Student: The target is RcdA, regulator of CtrA degradation, from Hyphomonadaceae: MTKDSSSKPQPVSPAVRDRMLQFASSEMFRKLFADGMGLVEETASYLDGDGREASRRLTREASLSYATVSMEMTTRLMQAASWLVVQRAVQEGDMTVEEATEARFRLEDSSVNAFTARQNPDLPEELMELVERAKDLFDRLHRLDEILFDEPDEPMPNPVTSQLQALQDAANSGAFDPLSVWRK

The starting minibinder has 64 residues: MSIKRFVKPILRLMDETLEIFEEVVKDDGDPDGAVEAIRAFFRREREFFEDLAERSDDSEEEDA

Here is the predicted structure of the unmutated complex.
């Protein structure tokens, strides 16, 4: 996946700017950031410890699959962590909202998922659990990225408040009925 | 507040992943350069994260 990222920051509407700044300061973001960085640390520790030992016990075919899966997992985690760190930099004033809209800082719709690790049953369960969590994190952040940077059609009759409520509802929906969150 | 400390775990994750990949692929040989392509990819990602880290601590003046 190679994308030309030599573009300049674009102007951002005041509504999008306010929404991004409010998100970056929210308790929801604080929890996402902590969870994401925790997953990065947990994954690195696994690959350096028990995961490395597990990979050495695999057959050659399975160990190649292990390496490929780990590479894809790490790529998703790096993209997720990059997004989280960028939003944190905006919160801290180290990056402007306009800079954060550059393509290189966005999460792309990566429907091209070359993840095929499910076809090798010899991979350690602990690795596959981390893989699932990395995918879930990436998918969640990708959805948030779409909501945060979505420019409203102009003129916009509803104010930014209703979009922030929808974002909060989607992120706060720990309820059992996930289909109601995605019905929009 | 320094975002540097959040970049370090990401760099470690990258290093650990690359080491596993190199161990597995190096033993099988890689005459077509798949290992080199992955190294180039991780090198670019490392530069990206290091540039991010410098934003919060990239003051030309002293930080108090």
């Amino acid at each position: 996946m190679t994308k030309d990222s030599s573009s300049k920051p674009q102007p951002v509407s005041p509504a999008v700017r306010d929404r991004m700044l409010q998100f970056a300061s929210s308790e929801m973001f604080r929890k996402l950031f902590a969870d994401g960085m925790g997953l990065v640390e947990e994954t690195a520790s696994y690959l350096d410890g028990d995961g490395r030992e597990a990979s050495r016990r695999l057959t050659r075919e399975a160990s190649l699959s292990y390496a490929t899966v780990s590479m894809e997992m790490t790529t998703r985690l790096m993209q997720a962590a990059s997004w989280l760190v960028v939003q944190r930099a905006v919160q801290e004033g180290d990056m402007t909202v306009e800079e954060a809209t550059e393509a290189r800082f966005r999460l792309e719709d990566s429907s091209v998922n070359a993840f095929t690790a499910r076809q090798n049953p010899d991979l350690p369960e602990e690795l596959m659990e981390l893989v699932e969590r990395a995918k879930d994190l990436f998918d969640r952040l990708h959805r948030l990225d779409e909501i945060l940077f979505d420019e409203p059609d102009e003129p916009m009759p509803n104010p930014v408040t209703s979009q922030l409520q929808a974002l909060q509802d989607a992120a706060n929906s720990g309820a059992f009925d996930p289909l109601s969150v995605w019905r929009k | 507040m320094s975002i540097k400390r959040f970049v370090k775990p990401i760099l470690r994750l990258m290093d650990e992943t690359l080491e596993i990949f190199e161990e597995v692929v190096k033993d099988d040989g890689d005459p077509d350069g798949a290992v080199e392509a992955i190294r180039a990819f991780f090198r670019r990602e490392r530069e990206f994260f290091e540039d991010l880290a410098e934003r919060s601590d990239d003051s030309e003046e002293e930080d108090a």

Where do they meet?

Tutor: On a mostly helical face of the target, where a nonpolar stretch including V40, M71, L77 and M78 is bordered by charged residues such as R52, R56 and E99. The binder lays two helices against it. Every structure and binding outcome here comes from computation, not experiment.

Student: Each step modifies the baseline, the best binder so far. What does M1→R do?

Tutor: Predicted affinity is about the same, so M1 stays. In the binder's opening loop, methionine rests against target E92. Arginine could pair with that acid, but only grazes it.

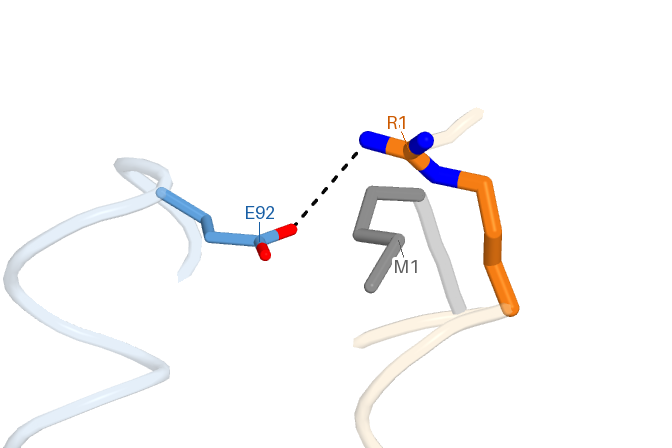
M1→R near target E92, with the old binder laid onto the new pose, the old side chain gray, the new one orange and target residues blue. These views use one predicted model apiece and draw its polar contacts as dashes; the discussion ignores those that don't recur across predictions.

Student: And E23→F, in the first helix?

Tutor: Predicted affinity is much lower. Binder E23 forms a salt bridge with target R56. Phenylalanine lies against that arginine but cannot balance its charge, which probably explains the loss.

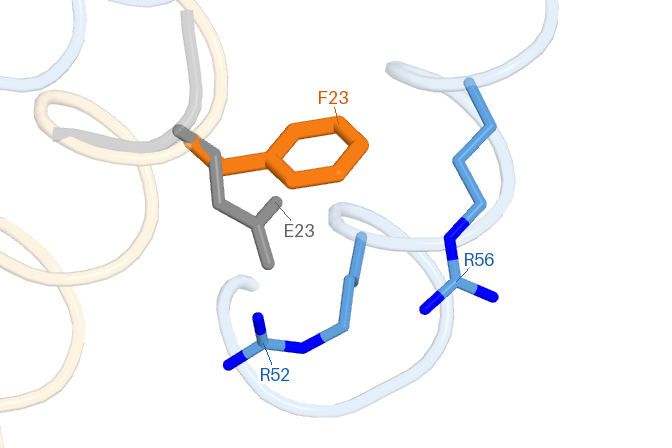
E23→F beside target R52 and R56.

Student: What about T17→Y, on the same helix?

Tutor: It gives far lower predicted affinity. Threonine fits against target S70, M71 and T74, hydrogen bonding to T74. Tyrosine keeps those neighbours but bonds to the backbone of target A67 instead. Its ring may be too bulky here.

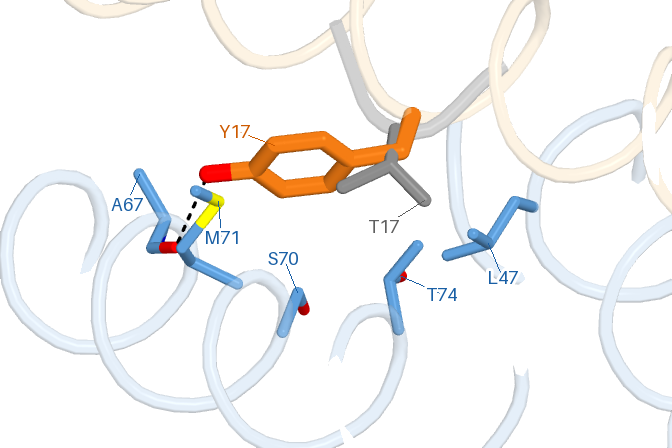
T17→Y with target A67, S70, M71 and T74.

Student: How does F6→M fare?

Tutor: Predicted affinity is higher, and M6 joins the baseline. Early in the first helix, phenylalanine touches target F33, M37 and R88. Methionine exchanges M37 for V85, and its flexible chain may fit this patch better. Binder E23 also settles against target R56.

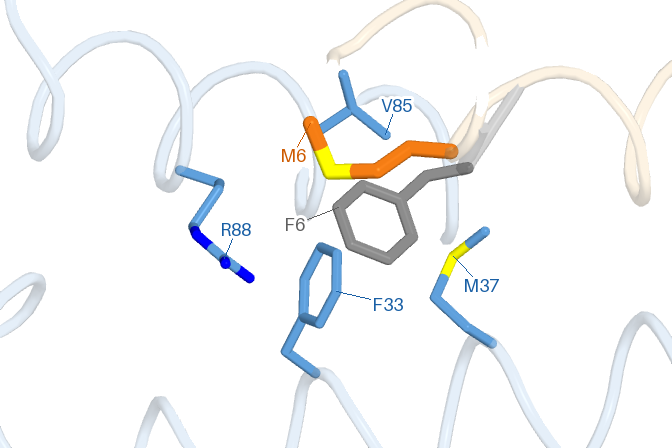
F6→M among target F33, M37, V85 and R88.

Student: What comes of T17→E + F41→H + F42→L?

Tutor: Lower predicted affinity. Binder E17 hydrogen bonds to target S70, T74 and the M71 backbone. On the second helix, however, both phenylalanines cover target M71 and M78, whereas histidine only brushes T75 and leucine keeps just M71. Lost nonpolar contact is a plausible cause, though this step cannot separate the substitutions.

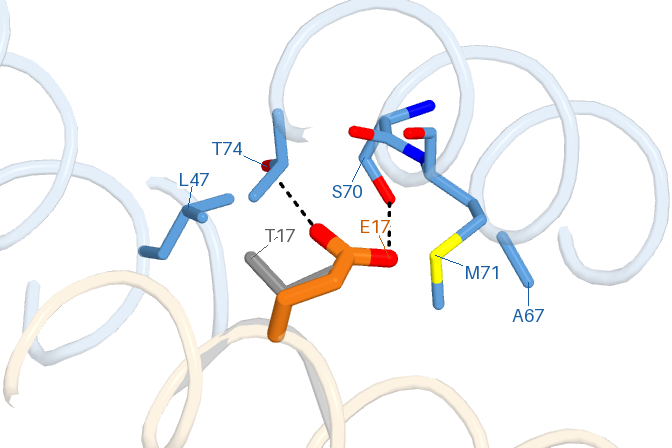
T17→E with target S70, M71 and T74.

Student: And F21→L + E23→Q + R55→Q?

Tutor: Together they leave predicted affinity much lower. Binder L21 keeps target M71 but loses A67, and binder Q23 gives up the salt bridge to target R56. On the second helix, Q55 trades contact with target M95 and a bridge to E99 for a hydrogen bond to the D94 backbone. These losses may add up.

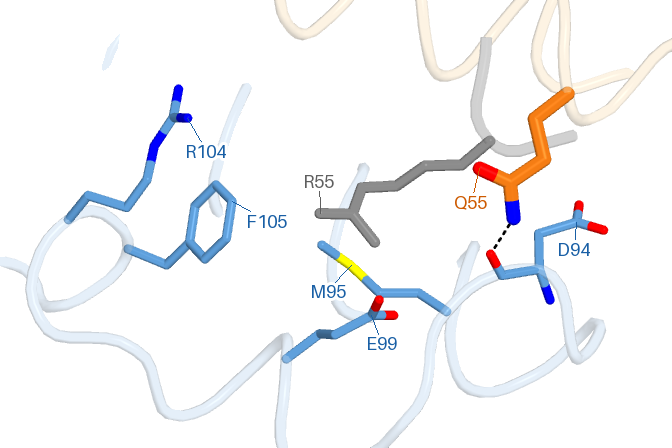
R55→Q near target D94, M95 and E99.

Student: What happens with E16→A?

Tutor: Predicted affinity hardly moves, and the baseline keeps E16. This first-helix glutamate pairs with target R52 but also sits near the acidic D48. Alanine touches target L47 and removes both attraction and repulsion, which may cancel out.

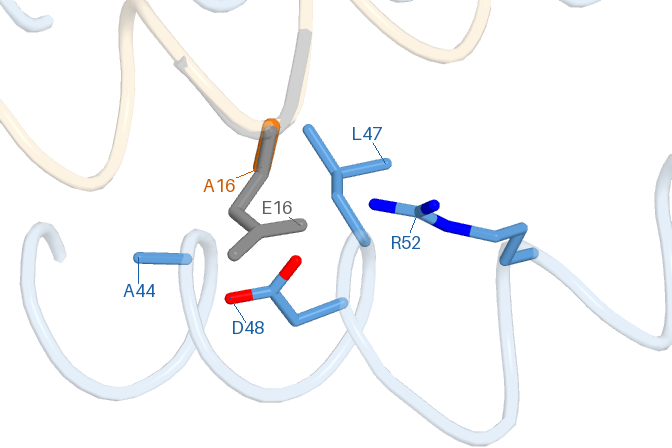
E16→A with target L47, D48 and R52.

Student: How about I20→V + E23→Q + F48→H?

Tutor: The predicted affinity is similar, so none is adopted. Binder V20 keeps target Y66 and exchanges R52 for L47 and A67. Binder H48, on the second helix, stays against target F105 and hydrogen bonds to S82. Binder Q23 loses the bridge to target R56, so that loss is tolerable here, perhaps offset by the new contacts.

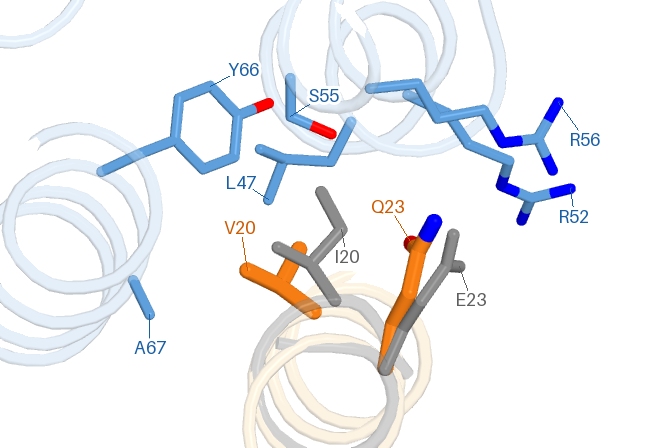
I20→V + E23→Q with target L47, R52, R56, Y66 and A67.

Student: What does S2→P + D27→R + E45→N give?

Tutor: Higher predicted affinity, and all three enter the baseline. Their own contacts explain little. Binder loop position 2 has no lasting contact either way, position 27 in the first helix goes from grazing target R60 to grazing S63, and position 45 in the second stays on target M78. The benefit may be indirect: binder E23 gains a bridge to target R52, binder D28 leans on target R60, and binder M1 makes a backbone hydrogen bond with target E92.

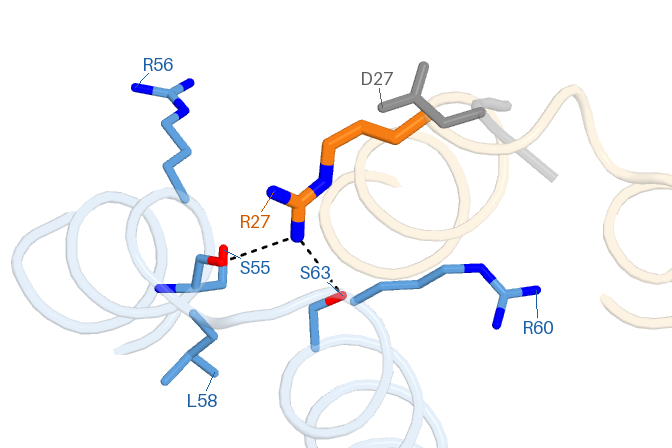
D27→R near target R56, R60 and S63.

Student: And I10→S + E23→A + D28→E, all in the first helix?

Tutor: Predicted affinity ends up far lower. Binder I10 nestles among target M37, M78 and A81, while the small, polar serine reaches only M78. Alanine loses the bridges to target R52 and R56, although binder E28 preserves the one to R60. The first two substitutions are the likelier causes, but neither is isolated.

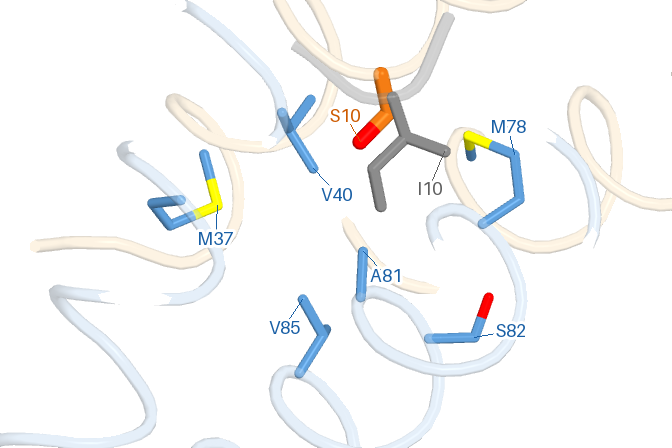
I10→S among target M37, M78 and A81.

Student: What does I20→V do alone?

Tutor: It leaves predicted affinity essentially unchanged, and I20 stays. Both side chains touch target L47, R52 and Y66, so isoleucine's extra carbon seems to add little.

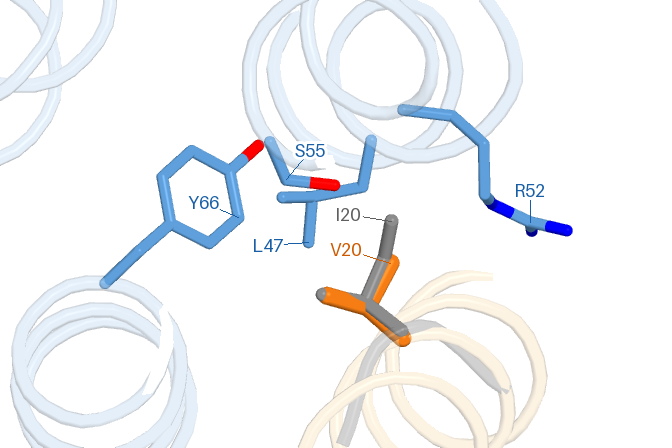
I20→V beside target L47, R52 and Y66.

Student: And R55→H?

Tutor: Predicted affinity is comparable, so R55 remains. Arginine bridges to target E99 but sits near the positive R104. Histidine keeps the contact with target M95 and hydrogen bonds to E99, possibly trading some attraction for less repulsion.

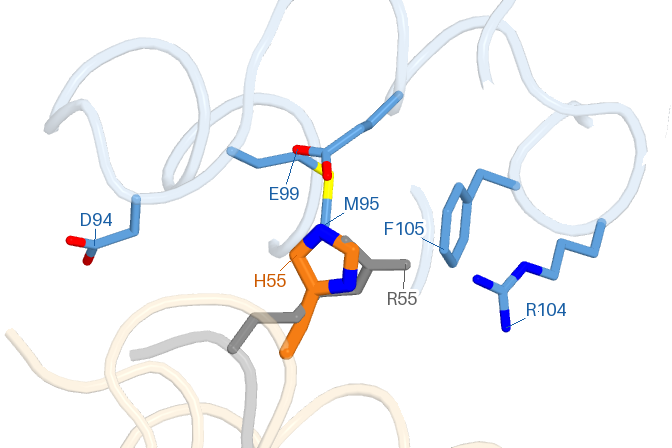
R55→H with target M95, E99 and R104.

Student: How does E23→R turn out?

Tutor: Much lower in predicted affinity. Glutamate pairs with target R52 and R56, while arginine puts another positive charge beside them. A new hydrogen bond to target S55 apparently cannot make up for that reversal.

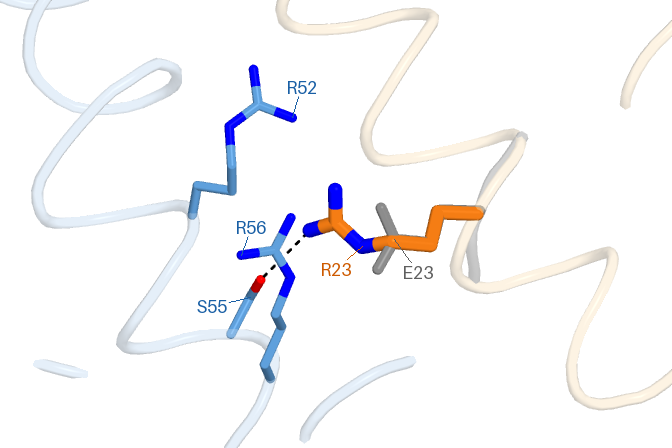
E23→R near target R52, S55 and R56, with the old binder laid onto the new pose.

Student: What about T17→E by itself?

Tutor: Predicted affinity holds about level, and T17 is kept. Glutamate retains threonine's contacts and adds hydrogen bonds to target S70 and the M71 backbone, perhaps just repaying the cost of partly burying a charge. This points to F41→H + F42→L as the trouble in the earlier combination, although the baseline has since changed.

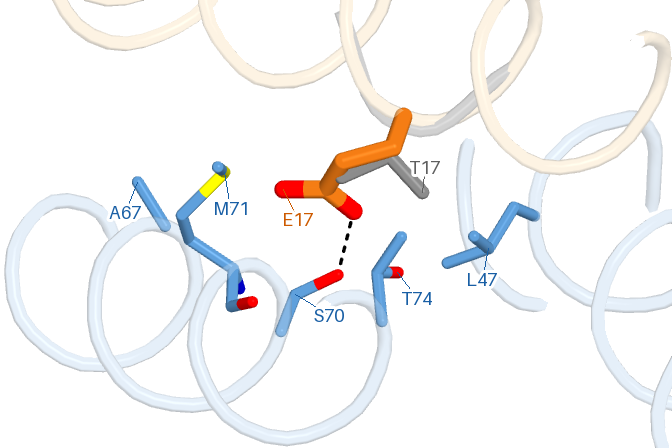
T17→E beside target S70, M71 and T74.

Student: And L13→Y?

Tutor: Predicted affinity is far lower. In the middle of the first helix, leucine is surrounded by target V40, T43, A44, T74 and L77. The tyrosine variant cannot be placed reliably, so its contacts are unknown. The pocket may be too tight for a large ring with a polar tip.

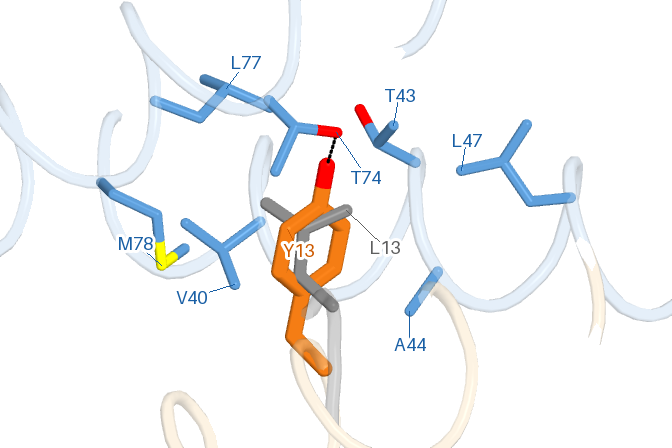
L13→Y with target V40, T43, A44, T74 and L77.

Student: What does F48→H do alone?

Tutor: There is no clear shift in predicted affinity, so F48 stays. Phenylalanine lies against target R104 and F105. Histidine keeps F105 and hydrogen bonds to target S82, suggesting that either ring suits this spot.

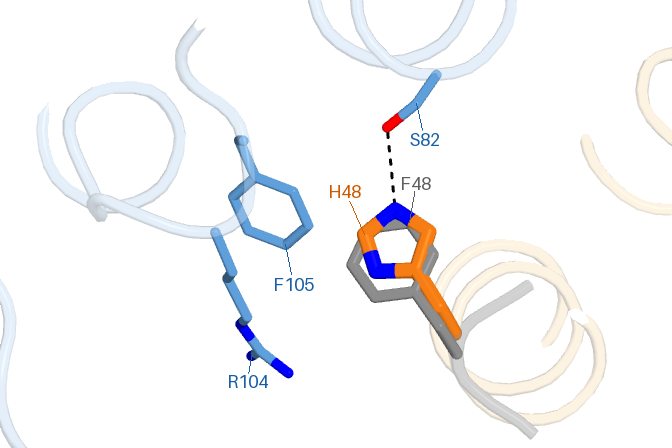
F48→H near target S82, R104 and F105.

Student: Which design is best overall?

Tutor: The one carrying S2→P + F6→M + D27→R + E45→N, which has higher predicted affinity than the start and a confidently modelled interface: MPIKRMVKPILRLMDETLEIFEEVVKRDGDPDGAVEAIRAFFRRNREFFEDLAERSDDSEEEDA

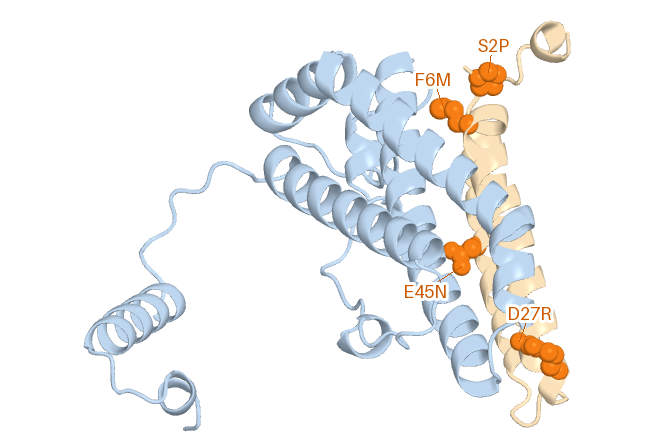
The final complex, with the target pale blue, the binder pale orange and side chains that differ from the start as orange spheres.

Student: So what does this target want from a binder?

Tutor: The predictions favor a closely fitted, mostly nonpolar centre with matching charges at its edge. On the binder's first helix, that means methionine over phenylalanine at 6, leucine at 13, and threonine or glutamate at 17. Tyrosine is best avoided at both 13 and 17. Binder I10, F41 and F42 cover the area around target M71 and M78 and seem worth keeping large and nonpolar, though that evidence comes from combined substitutions. Likewise, binder P2, R27 and N45 are favored only as a group.

At the edge, the predictions favor glutamate at binder position 23, facing target R52 and R56. Phenylalanine or arginine there is costly, while glutamine is tolerated in one combination. Binder positions 1, 16, 20, 48 and 55 accept the single substitutions tried with little change in predicted affinity, so they appear to offer the most freedom.